Engineer: The target is the Replication region DNA-binding N-term protein from Delftia: MSRPDELSKQQEEASQKNDESIIEAFKKLEAEVGPGRRLPTVETVASMSGVARNTVRNRDWALKRLKHIKEAYKAARVGKDIAAGAESQPTPAQLVTALQEQVDGLLRQNAMLYEEVLYLRKLVATKDLELDELRSSRELSGNVRYLR

The starting antibody Fv, with heavy (HC) and light (LC) chains each numbered sequentially, is: VH: QVQLQQSDAELVKPGASVKISCKASGYDFTDFPMHWAKQKPEQGLEWIGYINPSDGLTKYNEKFKGKATLTADKSSSTAYMQLNSLTSEDSAVYFCKRFDVDHWGQGTTLTVSS VL: DIQMTQSPASLSVSVGETVTITCRASENIDDDLAWYQQKQGKSPQLLVYAADILGDGVPSRFSGSGSGTQYSLKINSLQSEDFGSYYCQHFSSSQLTFGGGTRLEIK

Predicted complex (target, then binder):
Amino acid sequence: MSRPDELSKQQEEASQKNDESIIEAFKKLEAEVGPGRRLPTVETVASMSGVARNTVRNRDWALKRLKHIKEAYKAARVGKDIAAGAESQPTPAQLVTALQEQVDGLLRQNAMLYEEVLYLRKLVATKDLELDELRSSRELSGNVRYLR
Amino acid sequence: QVQLQQSDAELVKPGASVKISCKASGYDFTDFPMHWAKQKPEQGLEWIGYINPSDGLTKYNEKFKGKATLTADKSSSTAYMQLNSLTSEDSAVYFCKRFDVDHWGQGTTLTVSS
Amino acid sequence: DIQMTQSPASLSVSVGETVTITCRASENIDDDLAWYQQKQGKSPQLLVYAADILGDGVPSRFSGSGSGTQYSLKINSLQSEDFGSYYCQHFSSSQLTFGGGTRLEIK
């Protein structure tokens, strides 16, 4: 196997590991509530992931997911103000606006999760094609045992 | 609910050392780095450094290397800053501050006077 | 090191006016910026974080904006309790630097 092929595979594996680390960091950040809540920033995601800041910044999907977390934080602040009830009572118009922002935030999170499902479905399809190619290659080599 | 309580004001002579404390409560002390800042009268804030209480890892602004030493005690949830070889330039209010969620100590005034 | 340039250094205005304070970073900080208010003799208090997220309990007359290297804090319809000093700070590296500050005084 040539040296360029080995290097390319190593680079792809490192990128996939970085993606997994960043996704795990996002899952933790999205689950945080209360006084332990971290700031929703690129530096926070990079630090939690153990990657350089540019590694996070270079992934459009990561920046979009971070933006959705920021919108969720804004929606949570409105809900906290309503639950506290201590300052001024919000008007019906303010309540409608706050709830619309919460709904918009949840809809964006749903869209992000849907995109992740589509990505995973595509990955499974790619792996199925790779398996079919490997099976065909084994038949051509004459060493194939029939698989059920 | 998160509180950072700093030690009382200090009046010291030039050449001495001082140790300022910052006691944390209302959260898991080891989950967040503790940062320190300096503010001279009618001047802005200047970052000194941080300590990660979980492993004791520190990082310093180059201007404060050799001047400041940061430590943390997990059992008492207290961060410390020691300032050495004090001069009048060290007279300031010093703050501790939690990283990632903004909480500040009340400040500790240090006066270095001969 | 990321340098923060804050302007203006001071501002003399009347109650009811609208004020804008700006911060410029020496490089892109990806909205990793907070704004603080400091009253004389007190510790700084959070107003805005992540460039445009209002801190808990902060009045809605405060708002943050900006991206990349340029950020602003806007205070609509100033109240008497809003006078004091204002600072920006970035969180885009392990070294946290502050803007030089803005002193907001009653005209």

Analyst: All structures and binding outcomes here are computed, not measured.

Engineer: What does LC S92W do?

Analyst: It is predicted to diminish binding. Ser92 hydrogen-bonds to target Arg53, whereas tryptophan engages Arg57 instead. The pose shifts, and LC Asp30 loses its salt bridges to both arginines, probably the price of the added bulk.

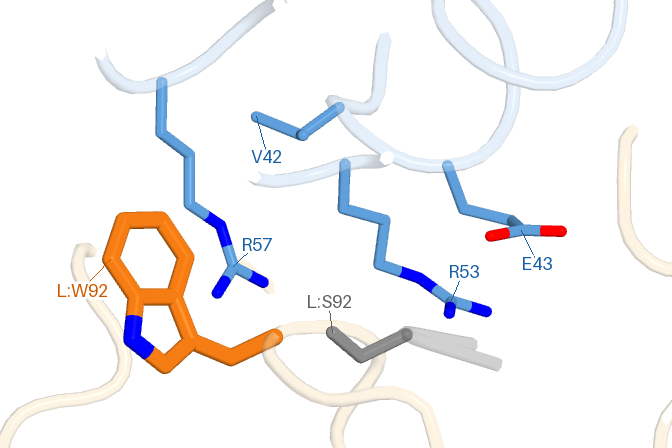
LC S92W near target Arg53 and Arg57, with the old side chain gray, the new one orange and target residues blue. Each close-up shows one of several predicted models, with close polar atoms joined by dashes; only those that persist from model to model count as bonds in the text.

Engineer: And HC D100M, in CDR-H3?

Analyst: Predicted affinity increases, making this the running best. Both residues lie against target Arg38, though a backbone hydrogen bond to Leu39 drops out in this model. Methionine may better suit the hydrocarbon stretch of the arginine, with which aspartate formed no salt bridge.

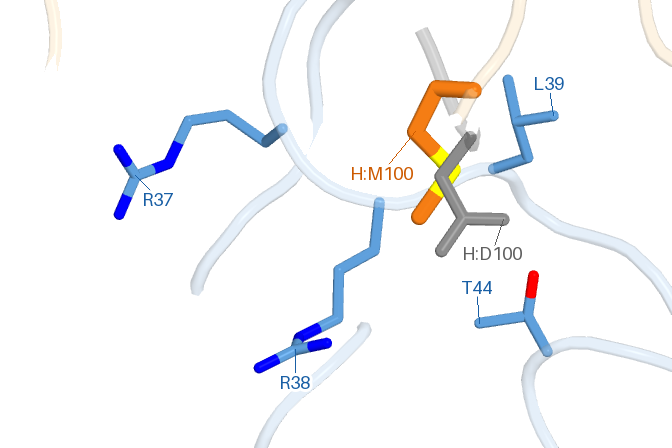
HC D100M beside target Arg38, Leu39 and Thr44.

Engineer: How does LC D56R fare?

Analyst: It ranks lower. Asp56 in CDR-L2 forms a salt bridge with target Lys80, which arginine hardly reaches. Replacing attraction with like charge is the likely cost, despite a new bridge from LC Glu27 to target Arg53.

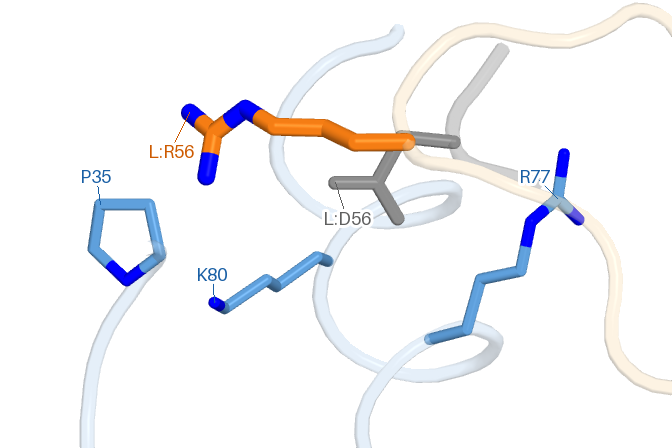
LC D56R near target Arg77 and Lys80.

Engineer: What about HC D102H + LC D32I?

Analyst: Predicted affinity falls sharply, and the complex cannot be placed reliably. HC Asp102 has no consistent target contact, but LC Asp32 rests on target Thr41, hydrogen-bonds to the Glu43 backbone and pairs with Arg53. Isoleucine cannot supply those polar interactions, though neither substitution is tested alone.

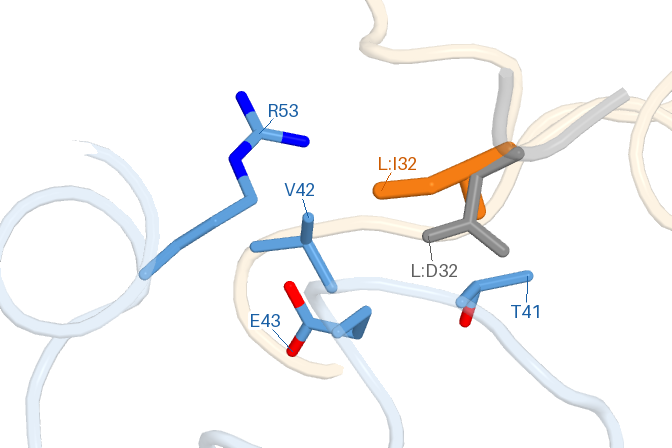
LC D32I with target Thr41, Val42, Glu43 and Arg53.

Engineer: What happens with HC M100Y + LC S93K?

Analyst: The pair is expected to reduce affinity. Tyrosine keeps the contact with target Arg38, adds Thr44 and Ser47, and makes the backbone bond to Leu39. Lysine, meanwhile, loses the backbone hydrogen bond from position 93 to target Glu43. Either could be responsible, and wider contact evidently guarantees nothing.

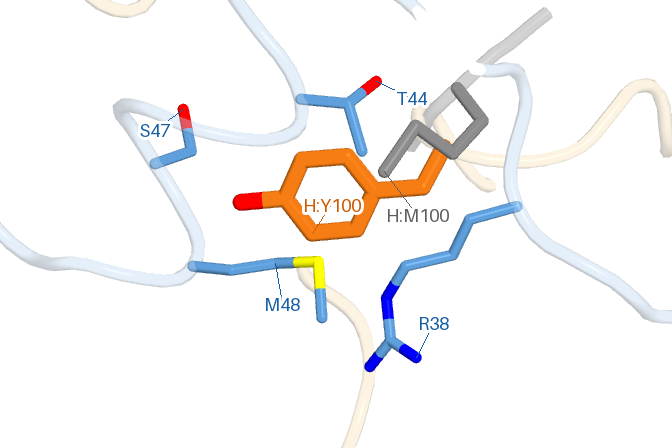
HC M100Y near target Arg38, Thr44 and Ser47, with the old binder overlaid on the new pose.

Engineer: And LC D52S + F91L?

Analyst: Predicted affinity is about the same, so neither is kept. Serine gives up the salt bridge to target Lys74, while leucine, like phenylalanine, only grazes Glu43. That bridge may be dispensable, unless the two effects cancel.

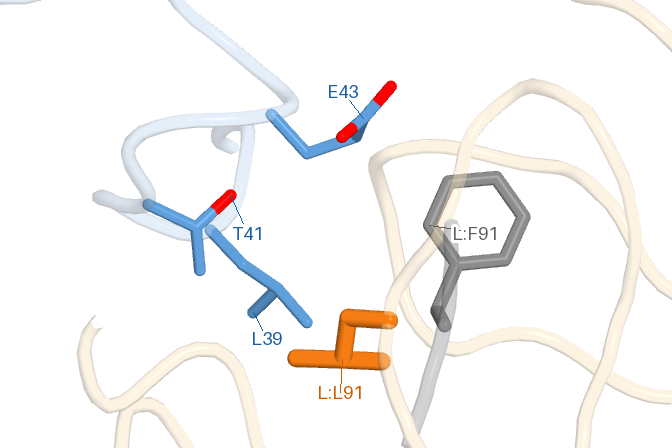
LC F91L near target Leu39, Thr41 and Glu43.

Engineer: What comes of LC G55Q + H90Y?

Analyst: This mutant is predicted to boost binding and becomes the running best. Glutamine preserves glycine's backbone hydrogen bond to target Arg77. In CDR-L3, histidine scarcely meets target Arg53, whereas tyrosine lies against it and hydrogen-bonds to it. That is a plausible gain, but the credit belongs to the pair.

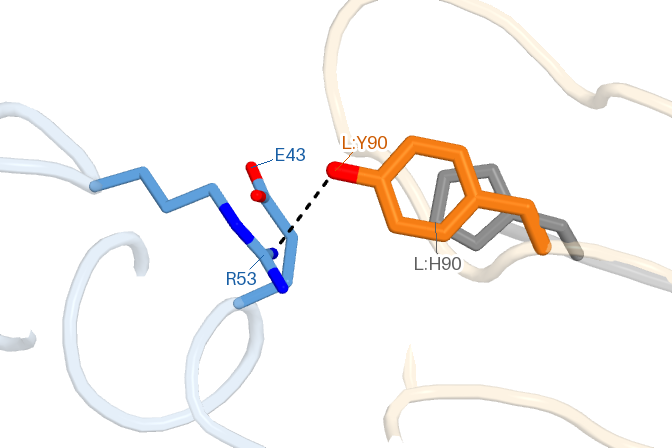
LC H90Y beside target Glu43 and Arg53.

Engineer: Then LC I29L + Y90H?

Analyst: It ranks about level, and the running best stays. Leucine retains the backbone bond to target Arg53, while histidine loses tyrosine's hold on it. LC Phe91 gains a backbone bond to that arginine, perhaps compensating, so Tyr90 does not look essential.

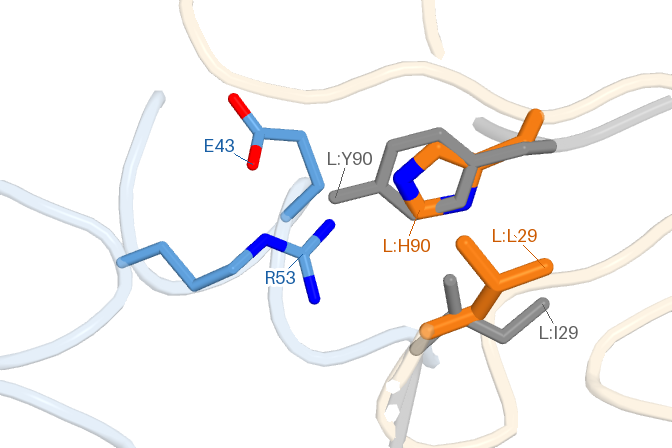
LC I29L + Y90H near target Glu43 and Arg53.

Engineer: How about HC V101L + D102L?

Analyst: Predicted affinity is far lower. Val101 sits against target Gly36 and Arg38; the leucines instead meet Pro35, Gly36 and Leu39. HC Phe32 loses Arg38, and HC Met100 loses Thr44 and the Leu39 backbone bond it makes in the running best. The pair seems to unseat CDR-H3.

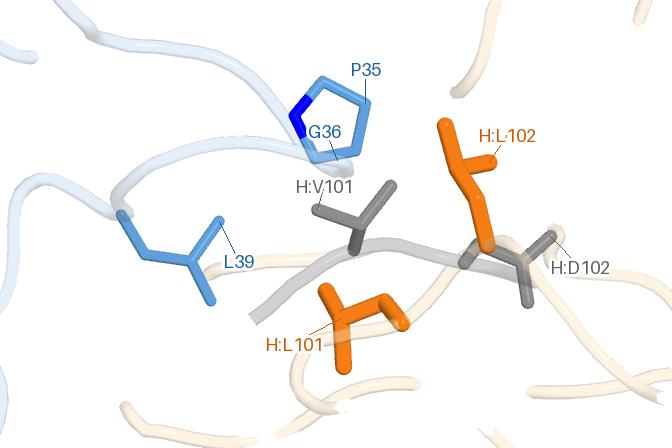
HC V101L + D102L near target Pro35, Gly36 and Leu39, with the old binder overlaid on the new pose.

Engineer: And HC M100R?

Analyst: It is expected to reduce affinity greatly. Methionine contacts target Arg38, Thr44 and the Leu39 backbone, but arginine merely brushes Leu39. HC Phe32 and Val101 also lose Arg38, suggesting that a positive charge beside it disrupts the whole cluster.

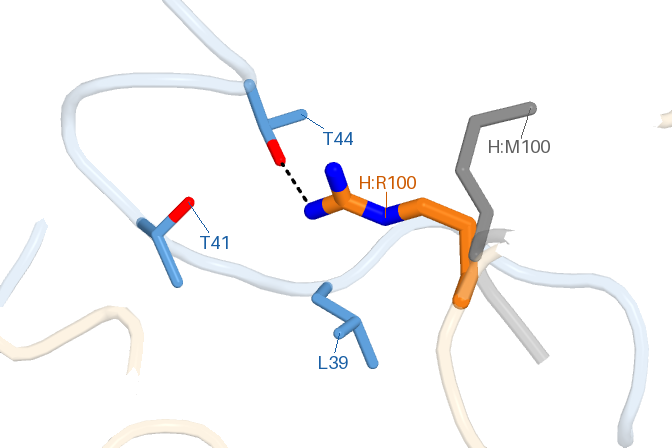
HC M100R near target Leu39, Thr41 and Thr44, with the old binder overlaid on the new pose.

Engineer: Where does LC D56F + Y90F land?

Analyst: It ranks lower. Phe56 touches target Pro35 and Lys80 but cannot form the salt bridge, and Phe90 stays against Arg53 without the hydrogen bond. Both trade away polar interactions, though the earlier D56R result makes the lost bridge a reasonable suspect.

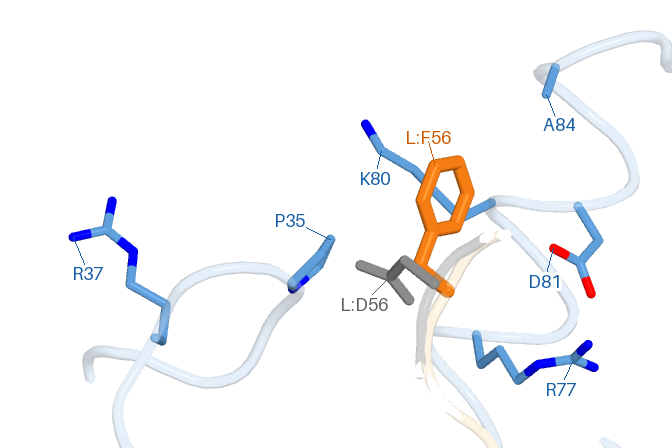
LC D56F near target Pro35, Arg77 and Lys80.

Engineer: What about LC D30K + Y90T?

Analyst: Predicted affinity decreases steeply, and no dependable pose emerges. In the running best, Asp30 bridges target Arg53 and Arg57, and Tyr90 also binds Arg53. Lysine would probably repel both arginines, although the shorter threonine may share the blame.

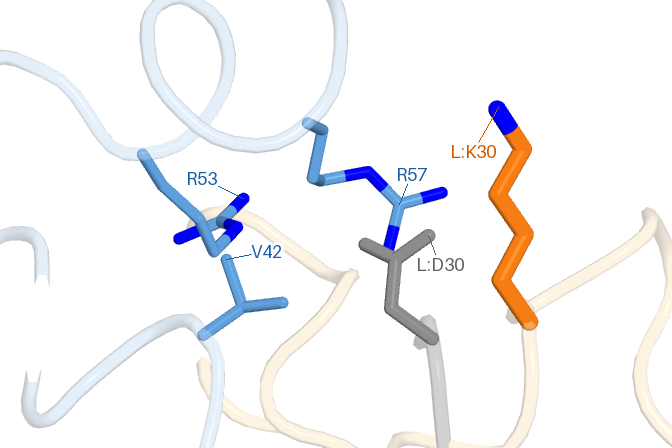
LC D30K with target Val42, Arg53 and Arg57.

Engineer: And LC Y49F + F91G?

Analyst: The mutant ranks higher and takes over as the running best. Framework residue 49 keeps its contacts with target Leu39, Pro40 and Tyr73, so the hydroxyl seems unnecessary. Glycine gives up Phe91's contact with Leu39, while LC Tyr90 and Ser92 settle against target Glu43, and HC Phe99 against Ser47. LC Ser93 loses its bonds to Glu43, but LC Asp32 no longer crowds that like charge. Removing the ring may allow this repacking, though neither substitution is isolated.

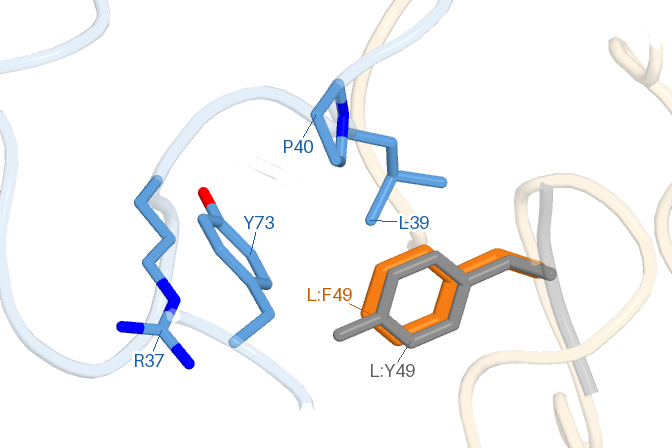
LC Y49F against target Leu39, Pro40 and Tyr73.

Engineer: What does LC I29L do alone?

Analyst: Predicted affinity is essentially unchanged, so it is not kept. Both residues make only glancing contact with target Arg53, and HC Phe99 loses a contact with Glu43 at no evident cost.

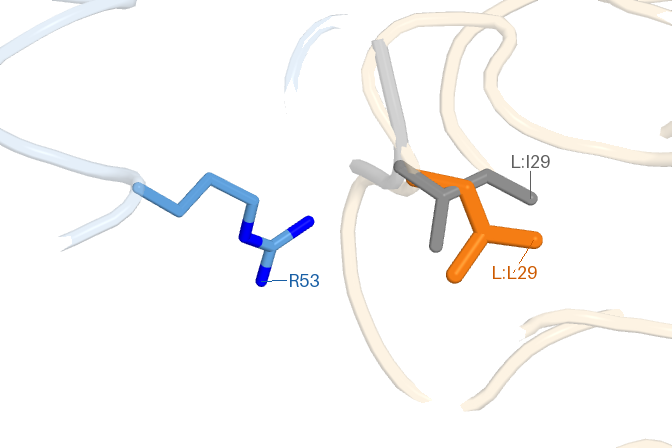
LC I29L near target Arg53.

Engineer: Which design is best overall?

Analyst: The one carrying HC D100M and LC Y49F + G55Q + H90Y + F91G. It ranks far above the start, with a confidently predicted interface: VH: QVQLQQSDAELVKPGASVKISCKASGYDFTDFPMHWAKQKPEQGLEWIGYINPSDGLTKYNEKFKGKATLTADKSSSTAYMQLNSLTSEDSAVYFCKRFMVDHWGQGTTLTVSS VL: DIQMTQSPASLSVSVGETVTITCRASENIDDDLAWYQQKQGKSPQLLVFAADILQDGVPSRFSGSGSGTQYSLKINSLQSEDFGSYYCQYGSSSQLTFGGGTRLEIK

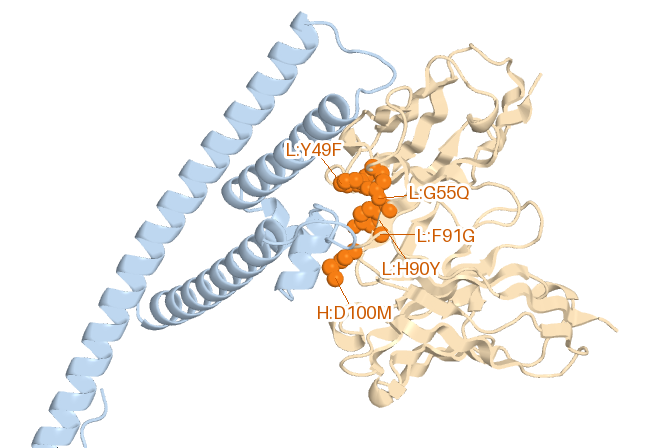
The final complex, with the target pale blue, the binder pale orange and side chains that differ from the start as orange spheres.

Engineer: So what does this target want from a binder?

Analyst: The predictions favor acidic side chains facing its basic helices: LC Asp30 at target Arg53 and Arg57, and LC Asp56 at Lys80. They also favor keeping LC Asp32 at the target's Val42 and Glu43 backbone, while LC Asp52 seems less important.

Around the target loop from Arg38 to Pro40, they favor nonpolar packing by HC Phe32, Met100 and Val101, and by LC Phe49. In CDR-L3, Tyr90 beside small residues at 91 and 92 fits against target Glu43 and Arg53, though glycine and tyrosine each arrived with another substitution.

They disfavor positive charge at HC 100 and LC 56, and probably at LC 30, along with bulk at LC 92 and paired leucines at HC 101 and 102.